Designing a nanobody against a bacterial GIY-YIG nuclease

How should a binder cover a surface where aromatic rings and methionines lie among charged and polar groups? Burying nonpolar atoms is generally favorable, but a polar group stripped of water needs a new partner. This site on a bacterial GIY-YIG nuclease family protein poses that problem to a nanobody.

Target sequence: MKITWKRCFTYKDACDYTGVIYLHEWDEKPFYWGKAHNSFFGGHQRKHNTNKMSGRYNSGYSHWIEGCLRHGASLYIGELDTEALNSINEVENYLMSTYASEMNKKKSIFKELNLLHEGEIPKSIIRYIN

Starting nanobody: QVQLVETGGGSVQAGDSLTLSCAASERIRNALILGWYRQVPGKEREPVAALFVKREITNYADSVEGRFTISRDNAKNTMYLRMSSLKPEDTAVYYCAALVLDSSNRFAAYWGQGTQVTVSS

The predicted pose of the binder on its target:
Amino acid sequence: MKITWKRCFTYKDACDYTGVIYLHEWDEKPFYWGKAHNSFFGGHQRKHNTNKMSGRYNSGYSHWIEGCLRHGASLYIGELDTEALNSINEVENYLMSTYASEMNKKKSIFKELNLLHEGEIPKSIIRYIN
Amino acid sequence: QVQLVETGGGSVQAGDSLTLSCAASERIRNALILGWYRQVPGKEREPVAALFVKREITNYADSVEGRFTISRDNAKNTMYLRMSSLKPEDTAVYYCAALVLDSSNRFAAYWGQGTQVTVSS
């Protein structure tokens, strides 16, 4: 399994990617892990049938990303190879359990993975990768 | 489910002040942002002011910075938007919102129904 990282400096740098893991990083520490399987990272303002909307599908999500970046956070996206993409939930769980974040809830069970990291590896995890 | 209710909207004149309130039916746990948004008919909803809960940082739209102040009272599960030096361009429906992580580590948003603010020149 392989993940290829890119650092993003704006919301627009990330919004059109699919099949990615993403990391919000503050003070060189993981702040929040997530994934975008269906182009959802791309901040589309899609109204649901109720007043409750997903943060990914409304201006709230883009506002959160831009606010974080404005206040010193970093954003990374990790593109997955075919094998990793087919197991994207396991990849996300492995990463958030191996590299604990401030915001994600602790996972008690995850599968160990042999994940090769390439590209612009996040500063918060690079020293732990062998 | 959590209900958000905005109050304090109304009609005022340019240069006036107005304070909006947002009451939550219960404490909102795992909040990332507590904020105010506004919408002019025919335009997309835009951010106005946000409190980044975990970092205790406030962020404002450039058009309102220096004029608007977001605050909260945790004991009352209420947040506020104090608006001063109001301009006709601030006329909009104002929504309060809470962006949270749900039990699956996904973003979810709770929105109020909105309150109208009208600023006459």

All structures and outcomes here are computed predictions, not laboratory measurements. Numbering runs sequentially along each chain and follows no antibody scheme. Three-letter names denote target residues unless assigned to the binder.

The first candidate changes arginine 55 to isoleucine in CDR2 and alanine 109 to glycine in CDR3. The arginine lies against Trp26 and forms salt bridges with Asp27 and Glu102, while the alanine grazes Met53. Taken as a pair, the mutations appear neutral for predicted binding and are not kept. Isoleucine contacts Trp26, Phe31 and Cys68, so added nonpolar contact may offset the lost salt bridges.

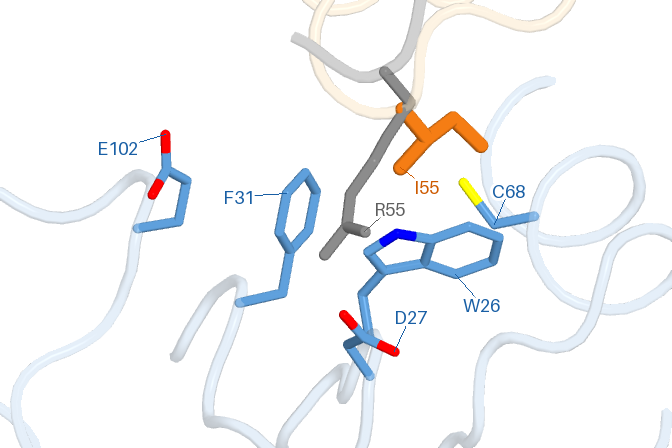
Arginine 55 (gray) to isoleucine (orange), with target Trp26, Asp27, Phe31, Cys68 and Glu102 in blue. Dashes in these pictures mark polar contacts in a single prediction; the text goes by what most predictions agree on, which may be fewer bonds.

The next candidate changes the same arginine 55 to tyrosine. In a word, the prediction is worse. Tyrosine keeps the Trp26 contact and hydrogen bonds to Asp27, but a neutral hydroxyl is probably a poor substitute for a positive charge beside these carboxylates.

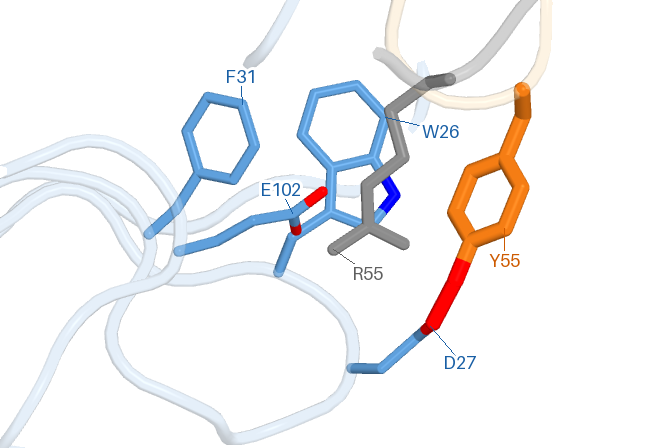
Arginine 55 to tyrosine, with target Trp26, Asp27 and Glu102.

In CDR3, leucine 101 to phenylalanine comes with phenylalanine 107 to tryptophan. The original residues touch Tyr32 and Met103, and Tyr61 and Trp64, respectively. The pair probably makes no difference to modelled binding, and the starting design stays. Position 101 keeps its partners, while the tryptophan gains Tyr32 and Tyr57 but leaves Trp64, perhaps an even trade.

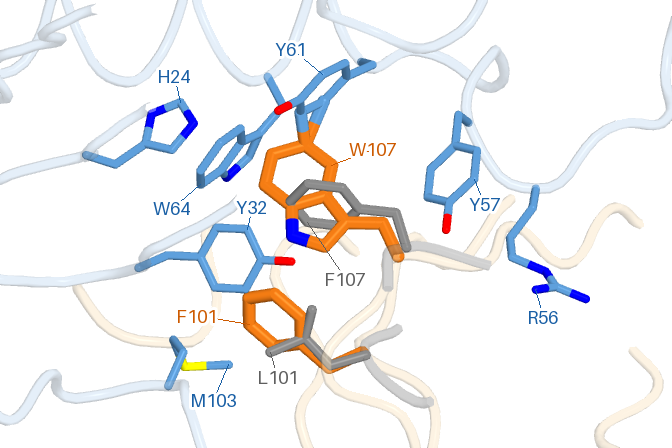
Phenylalanine 107 to tryptophan and leucine 101 to phenylalanine, with target Tyr32, Tyr57, Tyr61, Trp64 and Met103.

Arginine 55 to serine is paired with serine 103 to threonine, replacing the partner of Asp27 and Glu102 and a CDR3 residue that brushes Lys105. According to the model, binding is likely much diminished. No reliable bound structure emerges, though serine plausibly offers neither arginine's charge nor isoleucine's nonpolar surface.

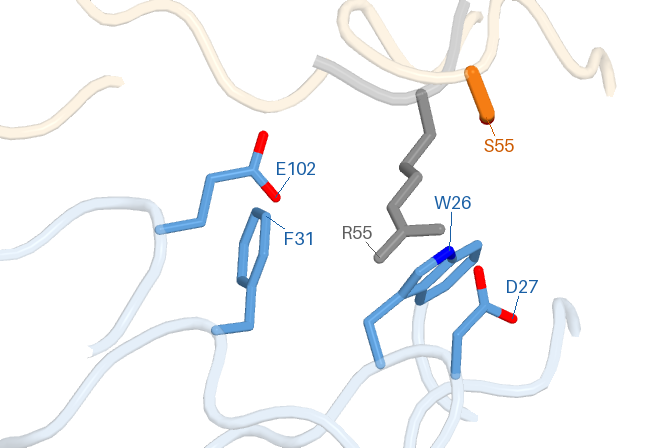
Arginine 55 to serine, with target Trp26, Asp27 and Glu102.

Isoleucine 33 to leucine, in CDR1, accompanies phenylalanine 107 to glutamine. Both old residues touch Trp64, and the phenylalanine also meets Tyr61. Taken together, the mutations appear to favor predicted binding, and both enter the running best. Leucine reaches His63 as well as Trp64, and glutamine retains Tyr61, which binder Leu99 now also contacts. The fit along this helical stretch may improve, but neither mutation can be credited alone.

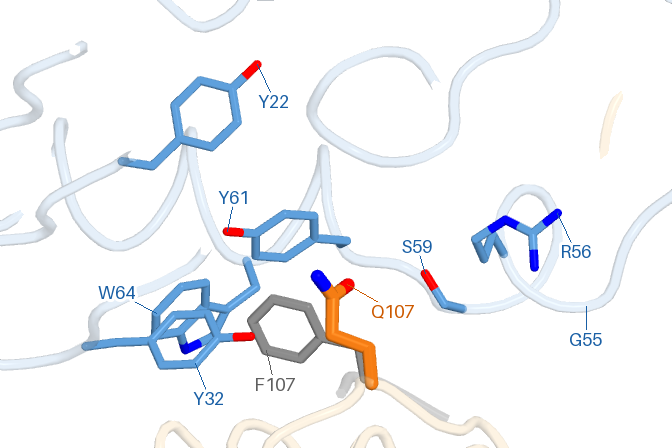
Phenylalanine 107 to glutamine, with target Tyr32, Tyr61 and Trp64.

The next candidate combines alanine 50 to serine, phenylalanine 52 to methionine and asparagine 105 to leucine. In CDR2, the alanine skims His63 and the phenylalanine covers Trp64, Gly67 and Cys68. In CDR3, the asparagine touches Met96, Asn104 and Lys105, hydrogen bonding to the lysine's backbone. Summed up, the prediction is worse. Methionine gains Trp26 and His71 but loses Trp64, and leucine makes only a backbone hydrogen bond with Tyr32. These losses, or binder Arg55's broken salt bridge with Asp27, may be responsible.

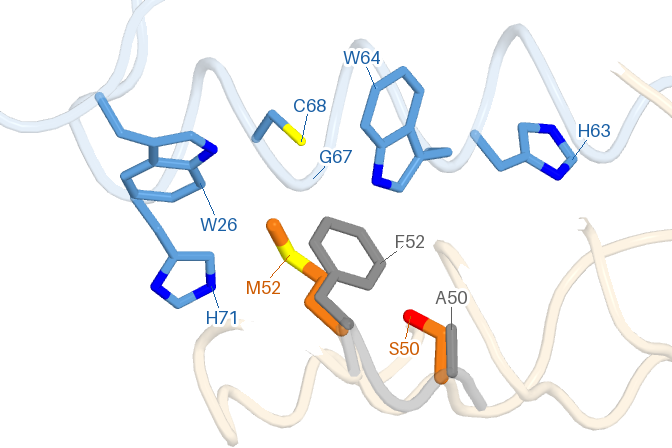
Phenylalanine 52 to methionine and alanine 50 to serine, with target Trp26, His63, Trp64 and His71.

Leucine 33 to valine and arginine 55 to phenylalanine alter the residue on His63 and Trp64 and the one bridging Asp27 and Glu102. The pair probably impairs modelled binding. Valine retains only Trp64, and phenylalanine meets Trp26 and Phe31 without salt bridges. Shorter reach and missing charge could both contribute.

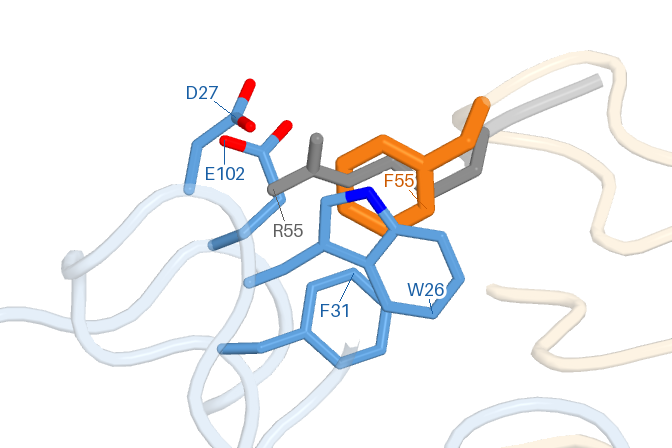
Arginine 55 to phenylalanine, with target Trp26, Asp27, Phe31 and Glu102.

Phenylalanine 52 to isoleucine changes only the residue over Trp64, Gly67 and Cys68. From what the model says, it likely enhances binding, and it joins the running best. Isoleucine keeps those partners and adds Trp26. Its branched shape seems to suit the space between the two tryptophans, where methionine reaches one but leaves the other.

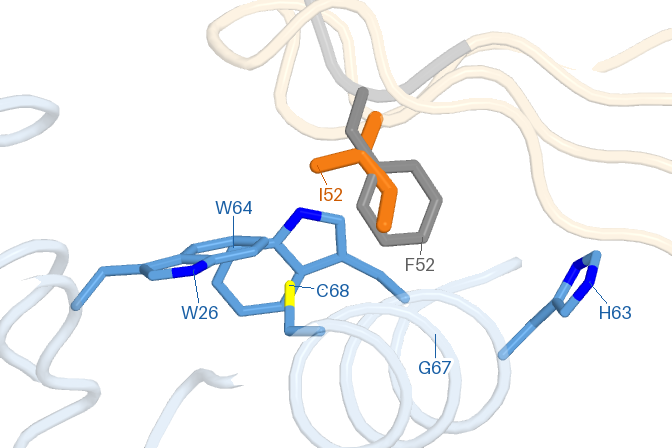
Phenylalanine 52 to isoleucine, with target Trp26, Trp64, Gly67 and Cys68.

Next come leucine 32 to aspartate, leucine 33 to threonine and lysine 54 to tyrosine. Both CDR1 leucines rest on Trp64, and the CDR2 lysine lies along Phe31, Glu102 and Met103. Taken as a set, the mutations appear to disfavor predicted binding strongly. The model cannot place this binder with confidence, but polar groups would plausibly cover Trp64 poorly.

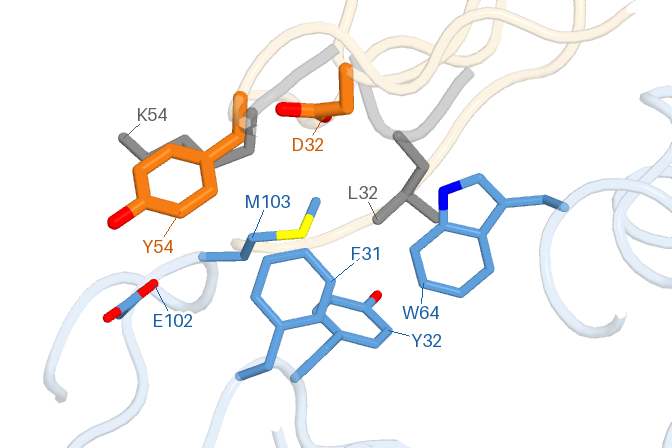
Lysine 54 to tyrosine and leucine 32 to aspartate, with target Phe31, Trp64, Glu102 and Met103.

Another candidate changes asparagine 59 to serine, asparagine 105 to threonine and glutamine 107 to glutamate. The first amide, in CDR2, hydrogen bonds to Arg70 and His71, the second to the Lys105 backbone and the third to Tyr32. In brief, the prediction is far worse. Serine makes only glancing contacts, and threonine leaves Asn104 and Lys105. Glutamate hydrogen bonds to Tyr22 and Tyr32, yet burying its charge may be costly. The effects cannot be separated.

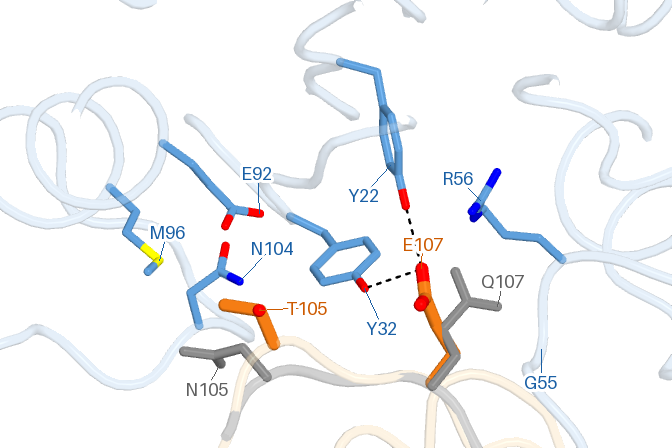
Glutamine 107 to glutamate and asparagine 105 to threonine, with target Tyr22, Tyr32, Arg56 and Asn104.

Lysine 54 to arginine comes with asparagine 59 to threonine and alanine 108 to lysine. The old lysine touches Phe31, Glu102 and Met103, the asparagine bonds to Arg70 and His71, and the CDR3 alanine has no stable partner. The set probably improves modelled binding, and all three are carried forward. Arginine adds a salt bridge with Glu102, binder Asn30 bonds to the Met103 backbone, and binder Leu32 gains Tyr32. These gains may outweigh the hydrogen bonds lost at position 59, while the new lysine finds no lasting contact.

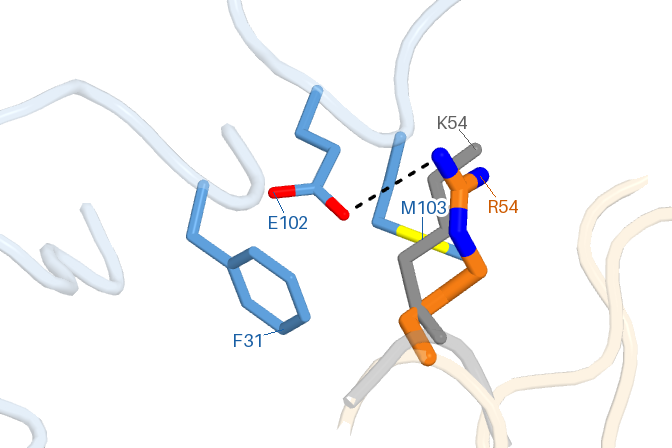
Lysine 54 to arginine, with target Phe31, Glu102 and Met103.

Leucine 33 to valine and arginine 54 to lysine then alter a Trp64 contact and that new salt bridge. By the model's account, binding likely falls sharply. Valine still touches Trp64, and lysine keeps arginine's neighbors without the bridge. This fits a role for the charge pair, although valine may share the blame.

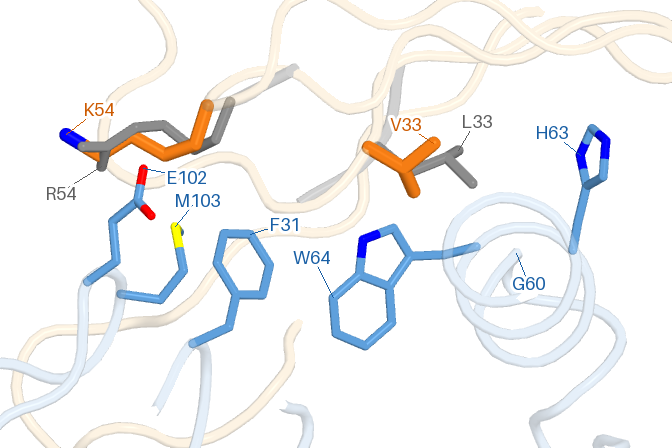
Arginine 54 to lysine and leucine 33 to valine, with target Phe31, Trp64, Glu102 and Met103.

The next candidate changes isoleucine 52 to phenylalanine, arginine 55 to tyrosine and glutamine 107 to leucine. The old residues respectively span Trp26 and Trp64, bridge Asp27 and Glu102, and hydrogen bond to Tyr32. Taken together, the mutations appear to disfavor predicted binding greatly. Phenylalanine misses Trp26, tyrosine replaces the salt bridges with a hydrogen bond to Glu102, and leucine merely rests on Tyr32 and Tyr61. The losses probably accumulate.

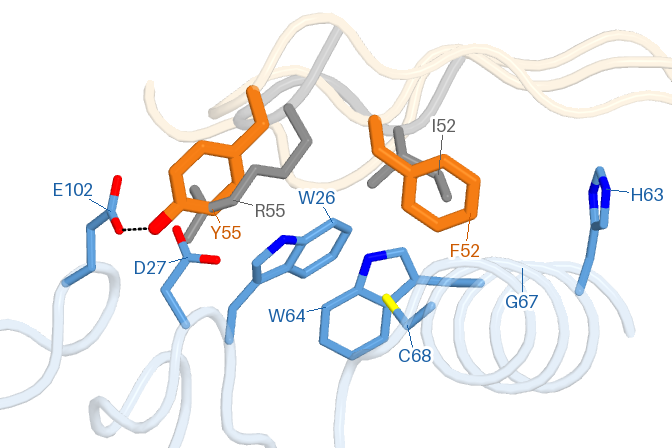
Isoleucine 52 to phenylalanine and arginine 55 to tyrosine, with target Trp26, Asp27, Trp64 and Glu102.

Arginine 55 to leucine and isoleucine 57 to threonine replace the bridging residue and a CDR2 neighbor lying on Trp26 and His71. Put briefly, the prediction is far worse. Leucine touches Trp26 and Cys68, but the threonine and binder Ile52 both lose Trp26. Unlike the earlier isoleucine 55 candidate, this one seems to sacrifice packing as well as charge.

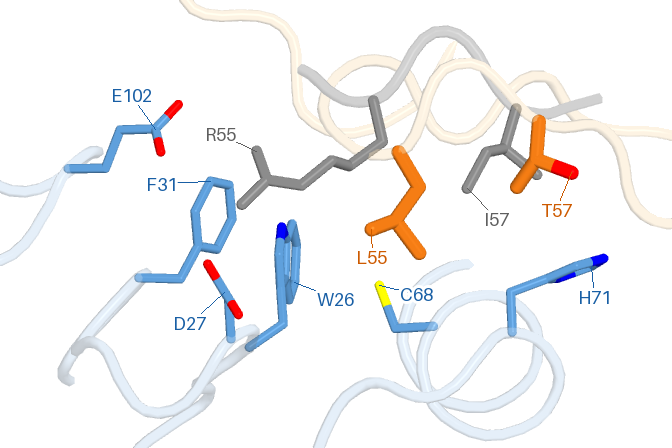
Arginine 55 to leucine and isoleucine 57 to threonine, with target Trp26, Asp27, Cys68, His71 and Glu102.

Arginine 54 to valine comes with leucine 99 to phenylalanine and leucine 101 to tyrosine. The arginine pairs with Glu102, the first leucine touches Tyr61, and the second meets Tyr32 and Met103. The set probably impairs modelled binding severely. Phenylalanine spreads from Asn58 to Tyr61, and tyrosine bonds to the Met103 backbone but leaves Tyr32. Valine cannot form the salt bridge, and the added contacts apparently fail to compensate.

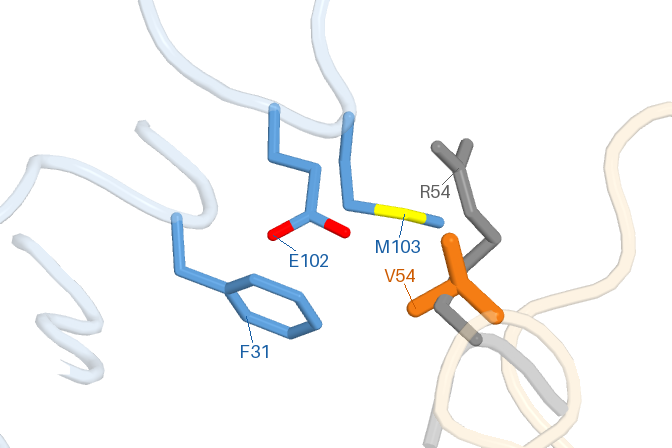
Arginine 54 to valine, with target Phe31, Glu102 and Met103.

The best design overall carries binder Leu33, Ile52, Arg54, Thr59, Gln107 and Lys108. It is predicted to be far better than the start, with a confidently modelled interface.

Final nanobody: QVQLVETGGGSVQAGDSLTLSCAASERIRNALLLGWYRQVPGKEREPVAALIVRREITTYADSVEGRFTISRDNAKNTMYLRMSSLKPEDTAVYYCAALVLDSSNRQKAYWGQGTQVTVSS

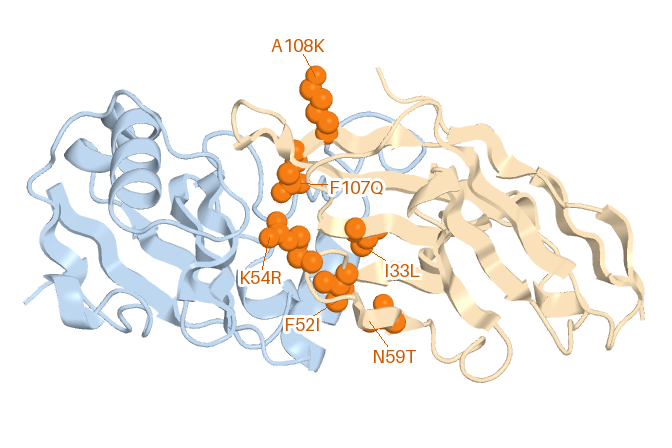
The final complex, with the target pale blue, the binder pale orange and the mutated side chains as orange spheres.

The predictions favor aliphatic side chains against this target's aromatic rings: binder Leu32 and Leu33 on Trp64, binder Ile52 between Trp64 and Trp26, binder Ile57 on Trp26, and binder Leu99 and Leu101 on Tyr61 and Tyr32. They also favor arginines at binder positions 54 and 55 beside Glu102 and Asp27, and neutral amides at 105 and 107 for the Lys105 backbone and Tyr32. Only the preferences for isoleucine over phenylalanine at 52 and arginine over tyrosine at 55 rest on single mutations. The combinations argue against polar replacements for the CDR1 leucines, valine at 33 and removal of either arginine, and they show no benefit from larger rings in CDR3.